# Antibody mutations against a NifU family protein

The target was a NifU family protein from Eubacteriales: MTDKVSAVIERIRPLLQKEGKDLRLVDVNDQGIVLVRLEGDCKKCPVSAATLKLVVENLLTKEIEGINKVIGI

The starting antibody Fv, with each chain numbered sequentially: VH: QVHLVQSGAEVKEPGSSVTVSCKASGGSFSNGFVSWVRQAPGQGLEWMGGIFPKEGMTTSAQRFQGRVTFTADESTTTVYMDLSSLRSDDTAVYYCARAPDDDDDDDYGIISLYFESWGQGTLVTVSS VL: EIVMTQSPATLSLSSGERATLSCRASRSVSNLLAWYQQKPGQAPRLLIYDASTRATGFSARFAGSGSGTEFTLTISSLQSEDSAIYYCQQYKYLPLFTFGQGTKVEIK

Computed backbone of the complex, before any changes:
């Protein structure tokens, strides 16, 4: 399922890059957990947490069956 | 805070495997990230990889891929590091270390990977 | 790919002197940098996180500063119990975690 997750991530990256941020896929396990690396100046702020939850996780779980959670590092 | 207690020292033959355990007490086990860091005699700290115990997600440094496996047992609040195909340059003190808990329910696991708690270390000696 | 370079390798000072330890990152790590103290025969102990936030249990004599690529740990009045190796560590990028090679602080 890594190929499907990677494709969705690549669609999100341009939107983040416009704001000086980026997102990289680190891994996906067989329990539907996705590990991503958030890049940018404000890694631990509410905007980054909202991006992870409201954009990245929502899109992945909506578009890909079996994806359950996204962890940002 | 969380207390981490590691299994005892091991003396191993080249080509064998070792398992080091790291038992957590005094806090939440399943939140956060448990890392493994080793230190060869007289050398600096080398990150090996780790596990998110709640999610079962693991990651490892490239040089250890294929040789290291991390597992967790929530019922005993213990994580394990298995290192295979041991060589003499694997002689080191192996530490488990834990990143801070993510206690904010509004925050989806933006986990800072600095290590607030460390085990006492486990010396693994690989005979030459 | 991210190299953390510490200087000096060894810092020998008298009690009461001010110690200044440097840590440089090969690319920006924002403020996502930690410092650890390791005494002989002991595990490392978290000293500073987020570049400047002191961990519980350390004296205000310890102060961290910097952001981006250049960071400093200062010990304002060196005590004998501060003799240790100090490591910096970036945590902006996984799996590219790196520790610096350490600075040994000695009391003359």
């Amino acid at each position: 399922m890594t190929d499907k997750v990677s494709a969705v991530i690549e669609r999100i990256r341009p939107l983040l890059q416009k704001e000086g941020k980026d997102l990289r896929l680190v891994d996906v396990n067989d329990q539907g957990i996705v590990l991503v690396r958030l890049e940018g100046d404000c890694k631990k702020c509410p905007v980054s947490a909202a991006t992870l939850k409201l954009v990245v996780e929502n899109l992945l779980t909506k578009e890909i069956e079996g994806i359950n959670k996204v962890i940002g590092i | 805070q969380v207390h981490l207690v590691q299994s005892g020292a091991e003396v191993k033959e080249p080509g064998s495997s070792v398992t080091v355990s790291c038992k957590a007490s005094g806090g939440s086990f399943s939140n956060g990230f448990v890392s493994w860091v080793r230190q060869a005699p007289g050398q600096g700290l080398e990150w090996m990889g780790g596990i998110f115990p709640k999610e079962g997600m693991t990651t490892s440094a490239q040089r250890f891929q294929g040789r290291v496996t991390f597992t967790a047992d929530e019922s005993t609040t213990t994580v394990y590091m298995d290192l295979s195909s041991l060589r003499s340059d694997d002689t080191a003190v192996y530490y488990c270390a834990r990143a801070p808990d993510d206690d904010d329910d509004d925050d989806y696991g933006i986990i800072s990977l600095y290590f607030e708690s460390w085990g006492q270390g486990t010396l693994v000696t690989v005979s030459s | 790919e991210i190299v953390m370079t510490q200087s000096p390798a060894t810092l020998s000072l008298s009690s009461g002197e001010r110690a200044t330890l440097s840590c440089r990152a090969s690319r920006s790590v924002s403020n996502l940098l930690a410092w650890y103290q390791q005494k002989p025969g002991q595990a490392p102990r978290l000293l500073i996180y987020d570049a400047s936030t002191r961990a519980t249990g350390f004296s205000a004599r310890f102060a961290g500063s910097g952001s981006g690529t250049e960071f400093t740990l200062t010990i304002s009045s060196l005590q004998s119990e501060d003799s240790a190796i100090y490591y910096c560590q970036q945590y902006k990028y996984l799996p590219l975690f790196t520790f610096g090679q350490g600075t040994k602080v000695e009391i003359k």

All structures and binding effects here are model predictions, and experiments might show something different.

## Heavy-chain G109E and I111Y, light-chain L32D and L94F

Heavy-chain G109 and I111 made backbone hydrogen bonds with target G72, while light-chain L32 touched target K43 and L94 touched I73. Mutating all four was predicted to improve binding, giving the best design so far.

E109 and Y111 kept those bonds and added contact with target I71. D32 formed salt bridges with target R37 and K43, and F94 spread onto V26 and L35. Charge pairing and extra hydrophobic contact probably helped, though no single mutation could be credited.

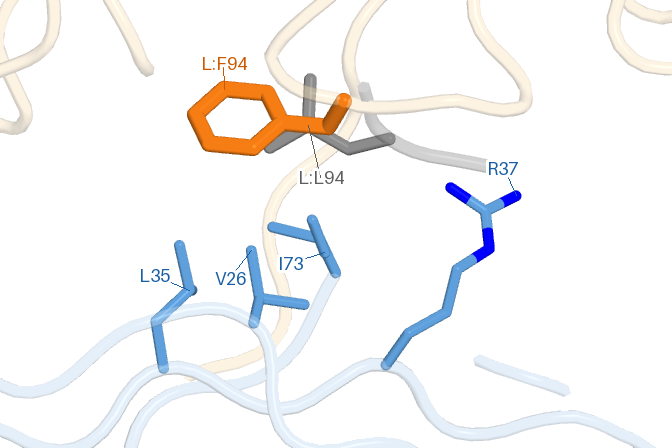
Light-chain L94F near target V26, L35, R37 and I73, with the old side chain gray, the new one orange and the target blue. In every panel, a dashed line is a polar contact in that particular model; the text goes by what most predictions agree on, which may be fewer bonds.

## Heavy-chain Y108W, light-chain D32N and K92L

Heavy-chain Y108 rested on target A49. Light-chain D32 held its salt bridges, and the K92 backbone bonded to target R37. This candidate was less likely to bind, by the model, and was dropped.

W108 reached target L52, K53 and V70, among others, but the pose shifted and heavy-chain Y111 lost its hold on I71 and G72. L92 kept the backbone bond, while neutral N32 managed only a hydrogen bond to target K43. The extra bulk or the lost charge could have been responsible.

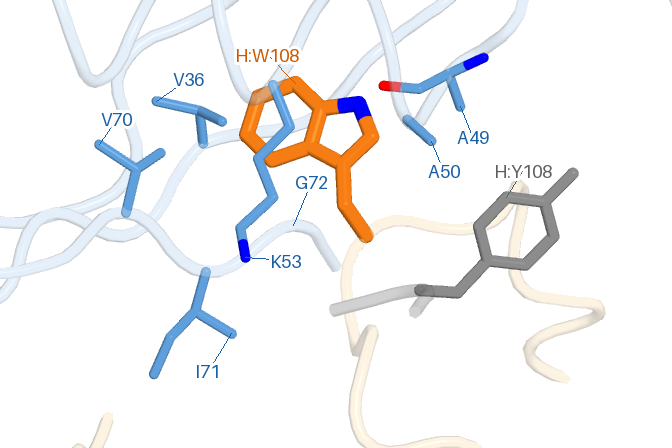
Heavy-chain Y108W near target A49, K53, V70 and I71.

## Heavy-chain Y108F, Y111W and S112P, light-chain Y91F

Heavy-chain Y108 touched target A49, Y111 engaged I71 and G72, and S112 hydrogen-bonded to K44. The light-chain Y91 backbone bonded to target R37. These mutations were predicted to impair binding severely and were discarded.

F108 and W111 gained contacts and F91 kept its bond, but P112 merely grazed target K44. Proline lacks serine's hydroxyl and restricts the backbone, which may have outweighed the added contacts.

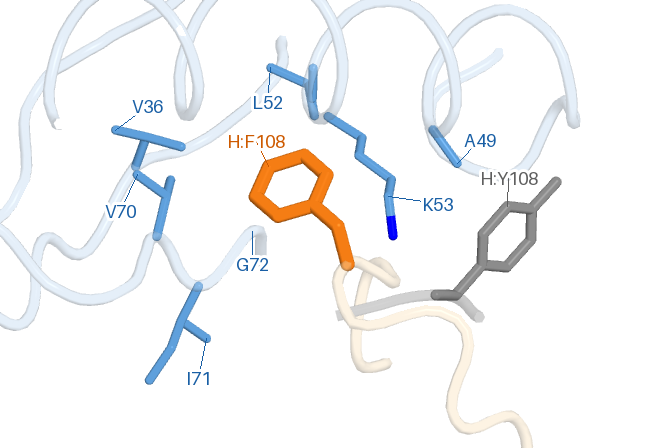
Heavy-chain Y108F near target A49, L52, K53 and V70.

## Heavy-chain I110M and Y111T, light-chain K92Y

Heavy-chain I110 nestled among target K43, K44, S48, A49 and L52, with Y111 against I71. Light-chain K92 had its backbone bond to target R37. Predicted binding diminished, so the best design so far stood.

M110 lost target K44, A49 and L52, T111 lost I71, and Y92 traded its bond for contact with R37. Heavy-chain S112 also stopped bonding to target K44. Flexible methionine and small threonine probably fitted this surface less snugly.

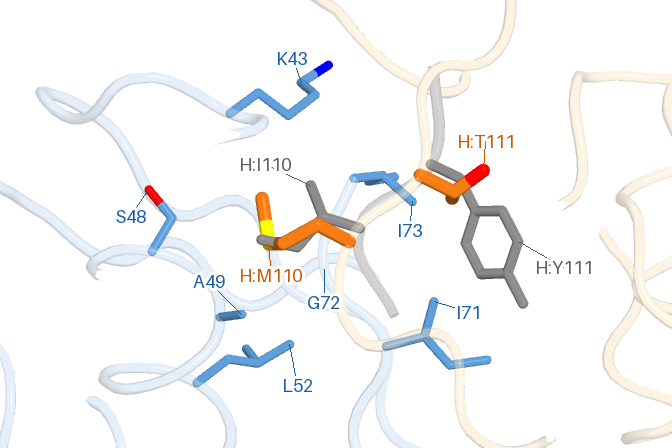
Heavy-chain I110M and Y111T near target S48, A49, L52 and I71.

## Heavy-chain D107E, Y108P and E109T

Heavy-chain D107 only brushed target K53, Y108 touched A49, and E109 engaged I71 and G72. Predicted binding was essentially unchanged, and the candidate was not kept.

E107 gained a salt bridge with target K69, P108 made no lasting contact, and T109 kept just the backbone bond to G72. Gains and losses may have cancelled.

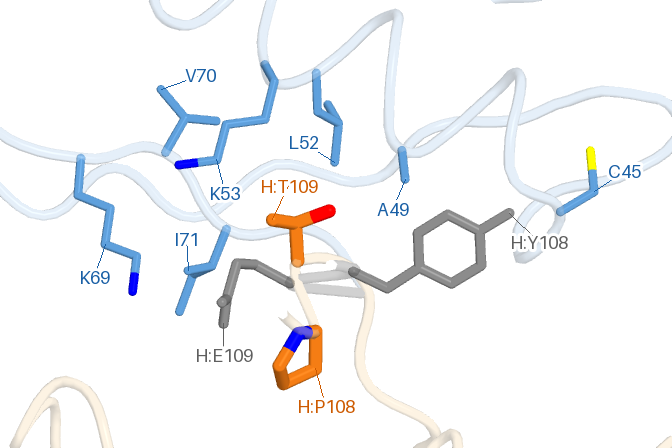
Heavy-chain Y108P and E109T near target A49, K69 and I71.

## Heavy-chain E55D, light-chain K92Y

Heavy-chain E55 lay along target I33, K69 and I71, forming a salt bridge with K69. The light-chain K92 backbone bonded to target R37. By the model, the candidate was far less likely to bind, and it was rejected.

D55 kept the salt bridge but lost target I33, and heavy-chain F52 lost I71. Y92 leaned on target R37 and hydrogen-bonded to E39. Aspartate is one carbon shorter than glutamate, so it may have preserved the charge at the expense of fit.

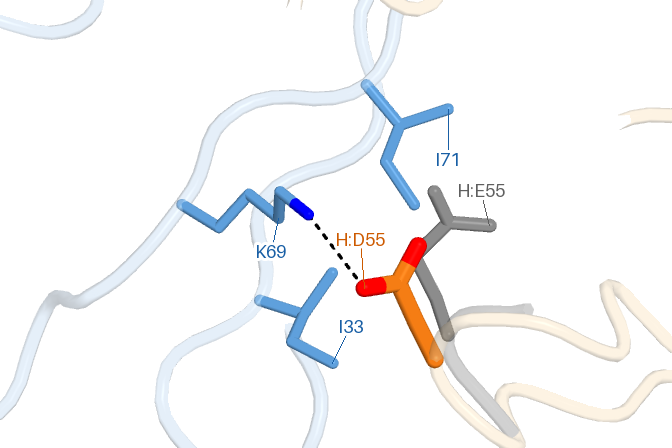
Heavy-chain E55D near target I33, K69 and I71.

## Heavy-chain E55D and M57F

Heavy-chain E55 had the same contacts, while M57 covered target D27, V28, I33 and L35. The pair was predicted to diminish binding sharply and was set aside.

F57 exchanged target V28 for N29. Again D55 lost target I33 and heavy-chain F52 lost I71, a repetition that cast suspicion on the shorter acid.

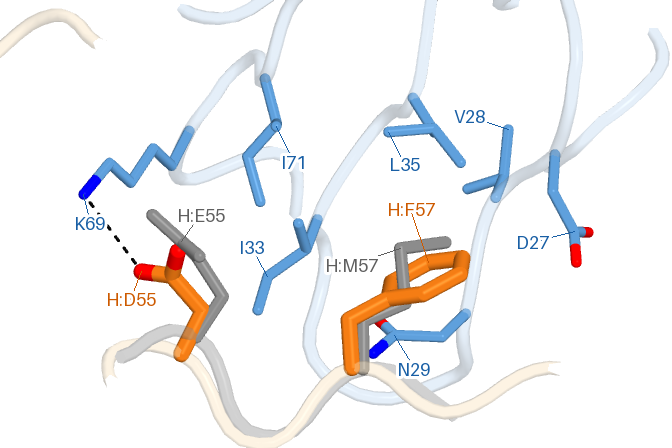
Heavy-chain M57F and E55D near target N29, I33, L35 and K69.

## Heavy-chain E55D, E109G and Y111V

Heavy-chain E55, E109 and Y111 all touched target I71, alongside their bonds to K69 or G72. Shortening all three was predicted to impair binding, and none was carried forward.

The salt bridge and backbone bonds survived, and V111 reached target I73, but all three residues lost I71. Uncovering that hydrophobic side chain was a plausible cost.

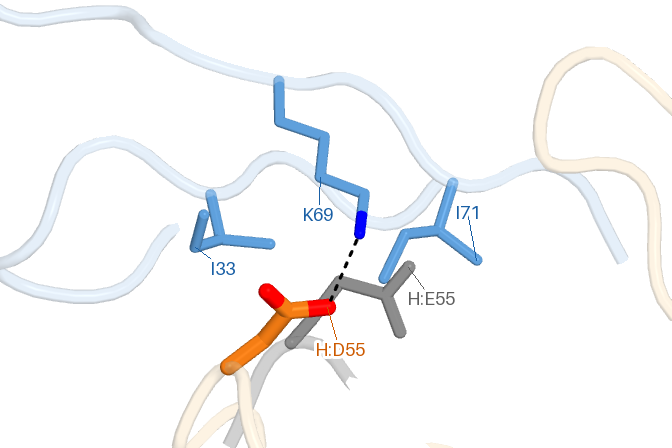
Heavy-chain E55D near target I33, K69 and I71.

## Heavy-chain Y108S and E109K, light-chain F94L

Heavy-chain Y108 touched target A49, and E109 engaged I71 and G72. Light-chain F94 covered target V26, L35 and I73. This combination was predicted to boost binding and became the best design so far.

S108 still touched target A49, K109 kept only the G72 bond, and L94 retained only I73. Elsewhere, heavy-chain I110 exchanged target K43 for I73, and light-chain Y93 gained R24. These contacts did not clearly explain the improvement.

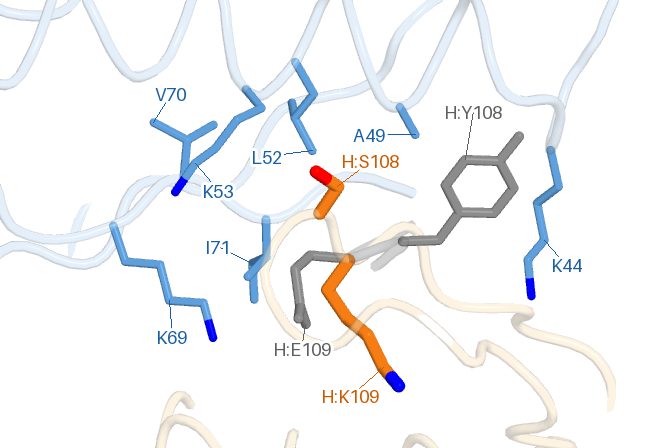
Heavy-chain Y108S and E109K near target A49, K53 and I71.

## Heavy-chain E55L and I110V, light-chain D32Y and K92N

Heavy-chain E55 paired with target K69, and I110 spanned K44, S48, A49, G72 and I73. Light-chain D32 paired with target R37 and K43, while the K92 backbone bonded to R24 and R37. The four mutations were predicted to impair binding greatly and were abandoned.

L55 and Y32 could not form salt bridges, and V110 kept only target G72 and I73. N92 swapped a like-charge encounter with target R37 for a hydrogen bond, apparently too little to compensate.

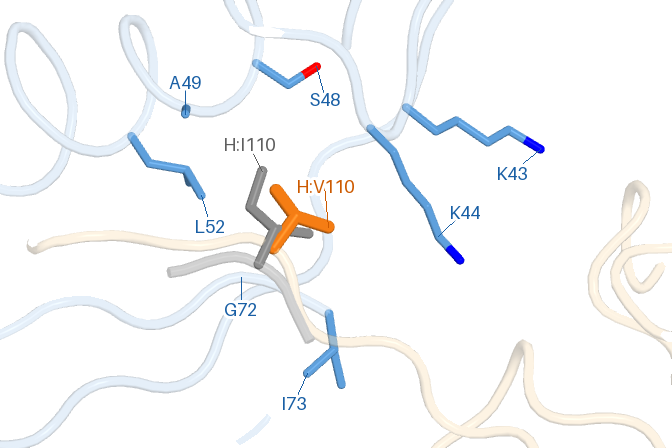
Heavy-chain I110V near target K44, S48, A49 and I73.

## Heavy-chain M57F, light-chain L94F

Heavy-chain M57 covered target D27, V28, I33 and L35, and light-chain L94 touched I73. With phenylalanine at both positions, binding was less likely, by the model, so neither was kept.

F57 traded target V28 for N29, F94 added V26 and L35, and light-chain Y93 lost R24. Both rings met target L35, so they may have crowded each other.

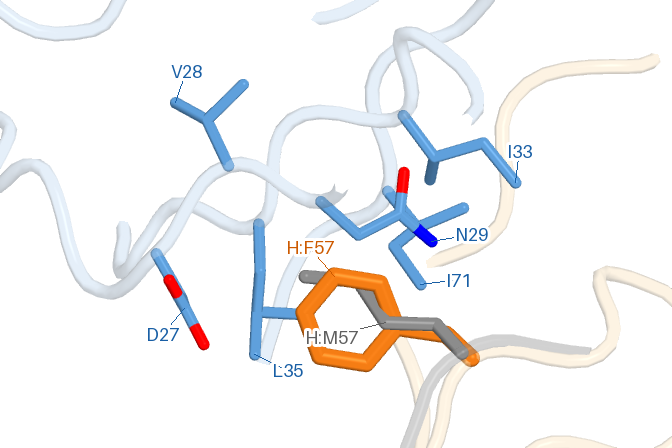
Heavy-chain M57F near target V28, N29, I33 and L35.

## Light-chain K92Y and P95W

The light-chain K92 backbone bonded to target R24 and R37, whereas P95 had no consistent contact. Predicted binding diminished steeply, and the best design so far remained.

W95 reached target V26 and L35, and Y92 kept the R37 bond, but both Y92 and Y93 lost R24. Removing proline may also have loosened the loop's shape.

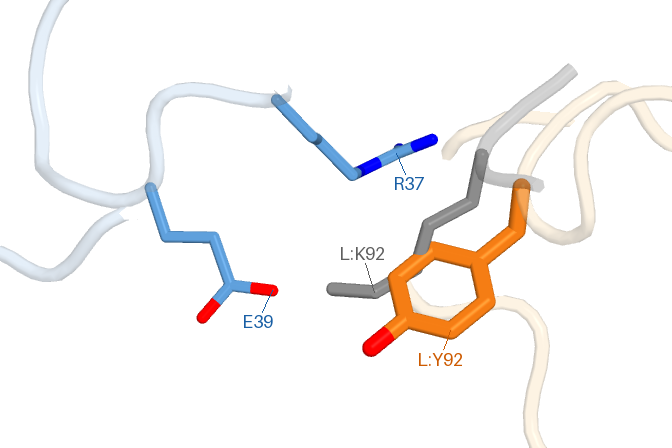
Light-chain K92Y near target R37 and E39.

## Heavy-chain M57F and S108I

Heavy-chain M57 lay over target D27, V28, I33 and L35, while S108 touched only A49. The pair was predicted to improve binding and became the best design so far.

F57 added target N29 while keeping V28. I108 extended to target L52, K53 and V70, and heavy-chain I110 gained L52. Isoleucine probably filled this partly hydrophobic patch without an aromatic ring's bulk, although the two mutations were not separated.

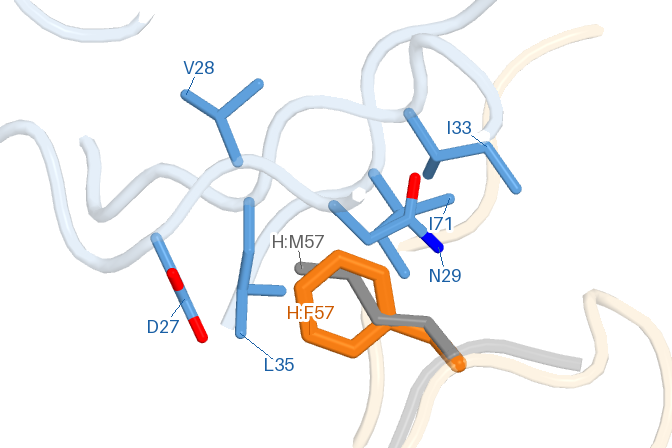
Heavy-chain M57F near target D27, V28, N29, I33 and L35.

## Heavy-chain E55Q, D102S, D106Y and Y111P

Heavy-chain E55 and D102 formed salt bridges with target K69 and K44, respectively. D106 skimmed target A49, and Y111 engaged I71 and G72. The candidate was much less likely to bind, by the model, and was dropped.

No reliable placement emerged, so new contacts could not be read. Losing the salt-bridging charges may have hurt, as may proline's inability to donate a backbone hydrogen bond.

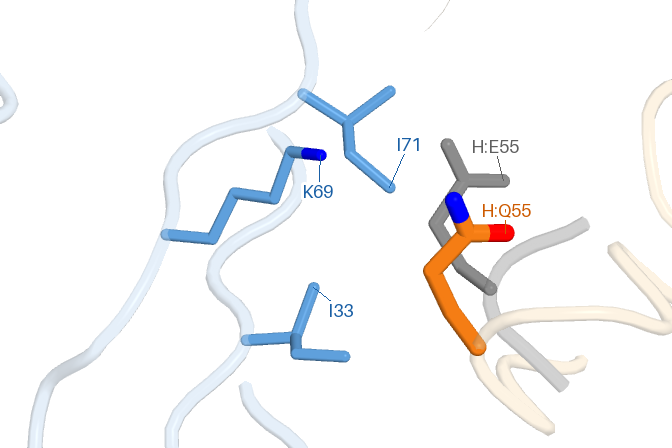
Heavy-chain E55Q near target I33, K69 and I71.

## Heavy-chain F52L, F57L, Y111R and L113Q

Heavy-chain F52 covered target L35, I71 and I73, and F57 spanned D27 to N29, I33 and L35. Y111 engaged target I71 and G72, and L113 touched I73. These mutations were predicted to diminish binding and were not kept.

L57 retained its contacts, but heavy-chain L52 and Q113 made only glancing ones. R111 bonded to target R37 and G72 but lost I71. The pose shifted, breaking heavy-chain E55's salt bridge. Thinner hydrophobic coverage was a likely contributor.

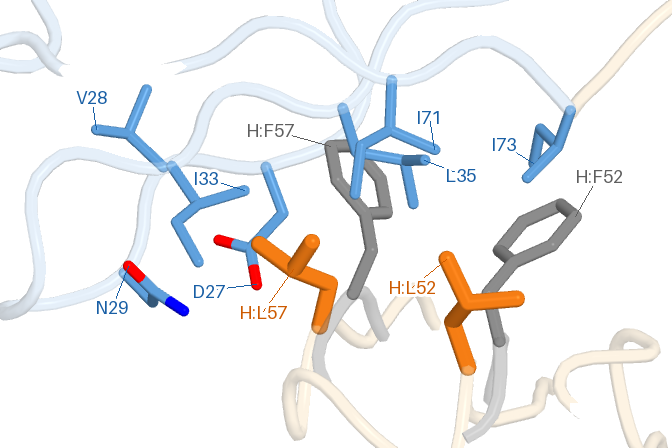
Heavy-chain F57L and F52L near target I33, L35, I71 and I73, with the old binder laid onto the new pose.

## What the predictions favor against this target

The best design overall carried heavy-chain M57F, Y108I, G109K and I111Y, plus light-chain L32D. By the model, it was far more likely to bind than the starting antibody, and its interface was confidently predicted.

Its sequence: VH: QVHLVQSGAEVKEPGSSVTVSCKASGGSFSNGFVSWVRQAPGQGLEWMGGIFPKEGFTTSAQRFQGRVTFTADESTTTVYMDLSSLRSDDTAVYYCARAPDDDDDDDIKIYSLYFESWGQGTLVTVSS VL: EIVMTQSPATLSLSSGERATLSCRASRSVSNDLAWYQQKPGQAPRLLIYDASTRATGFSARFAGSGSGTEFTLTISSLQSEDSAIYYCQQYKYLPLFTFGQGTKVEIK

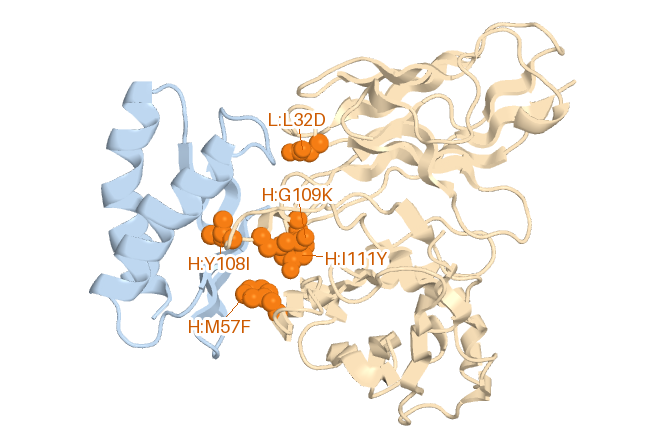
The final complex, with the target pale blue, the binder pale orange and side chains that differ from the start as orange spheres.

The predictions favored hydrophobic coverage of target I33, L35, I71 and I73, shared among heavy-chain F52, F57, Y111 and L113 and light-chain L94. Isoleucines at heavy-chain 108 and 110 suited the helix around target A49 and L52. Heavy-chain 109 and 111 anchored the loop through backbone bonds to target G72, with varied side chains tolerated at 109.

The target's basic residues called for acidic partners: heavy-chain E55 for K69, heavy-chain D102 for K44, light-chain D32 for R37 and K43, and light-chain D50 for K43.

The predictions argued against shortening or neutralizing heavy-chain E55, replacing heavy-chain I110 or Y111, putting proline at heavy-chain 112, or changing light-chain K92. They also disfavored pairing phenylalanines at heavy-chain 57 and light-chain 94. Every candidate combined mutations, so these preferences remain inferences, and extra contacts alone did not guarantee better predicted binding.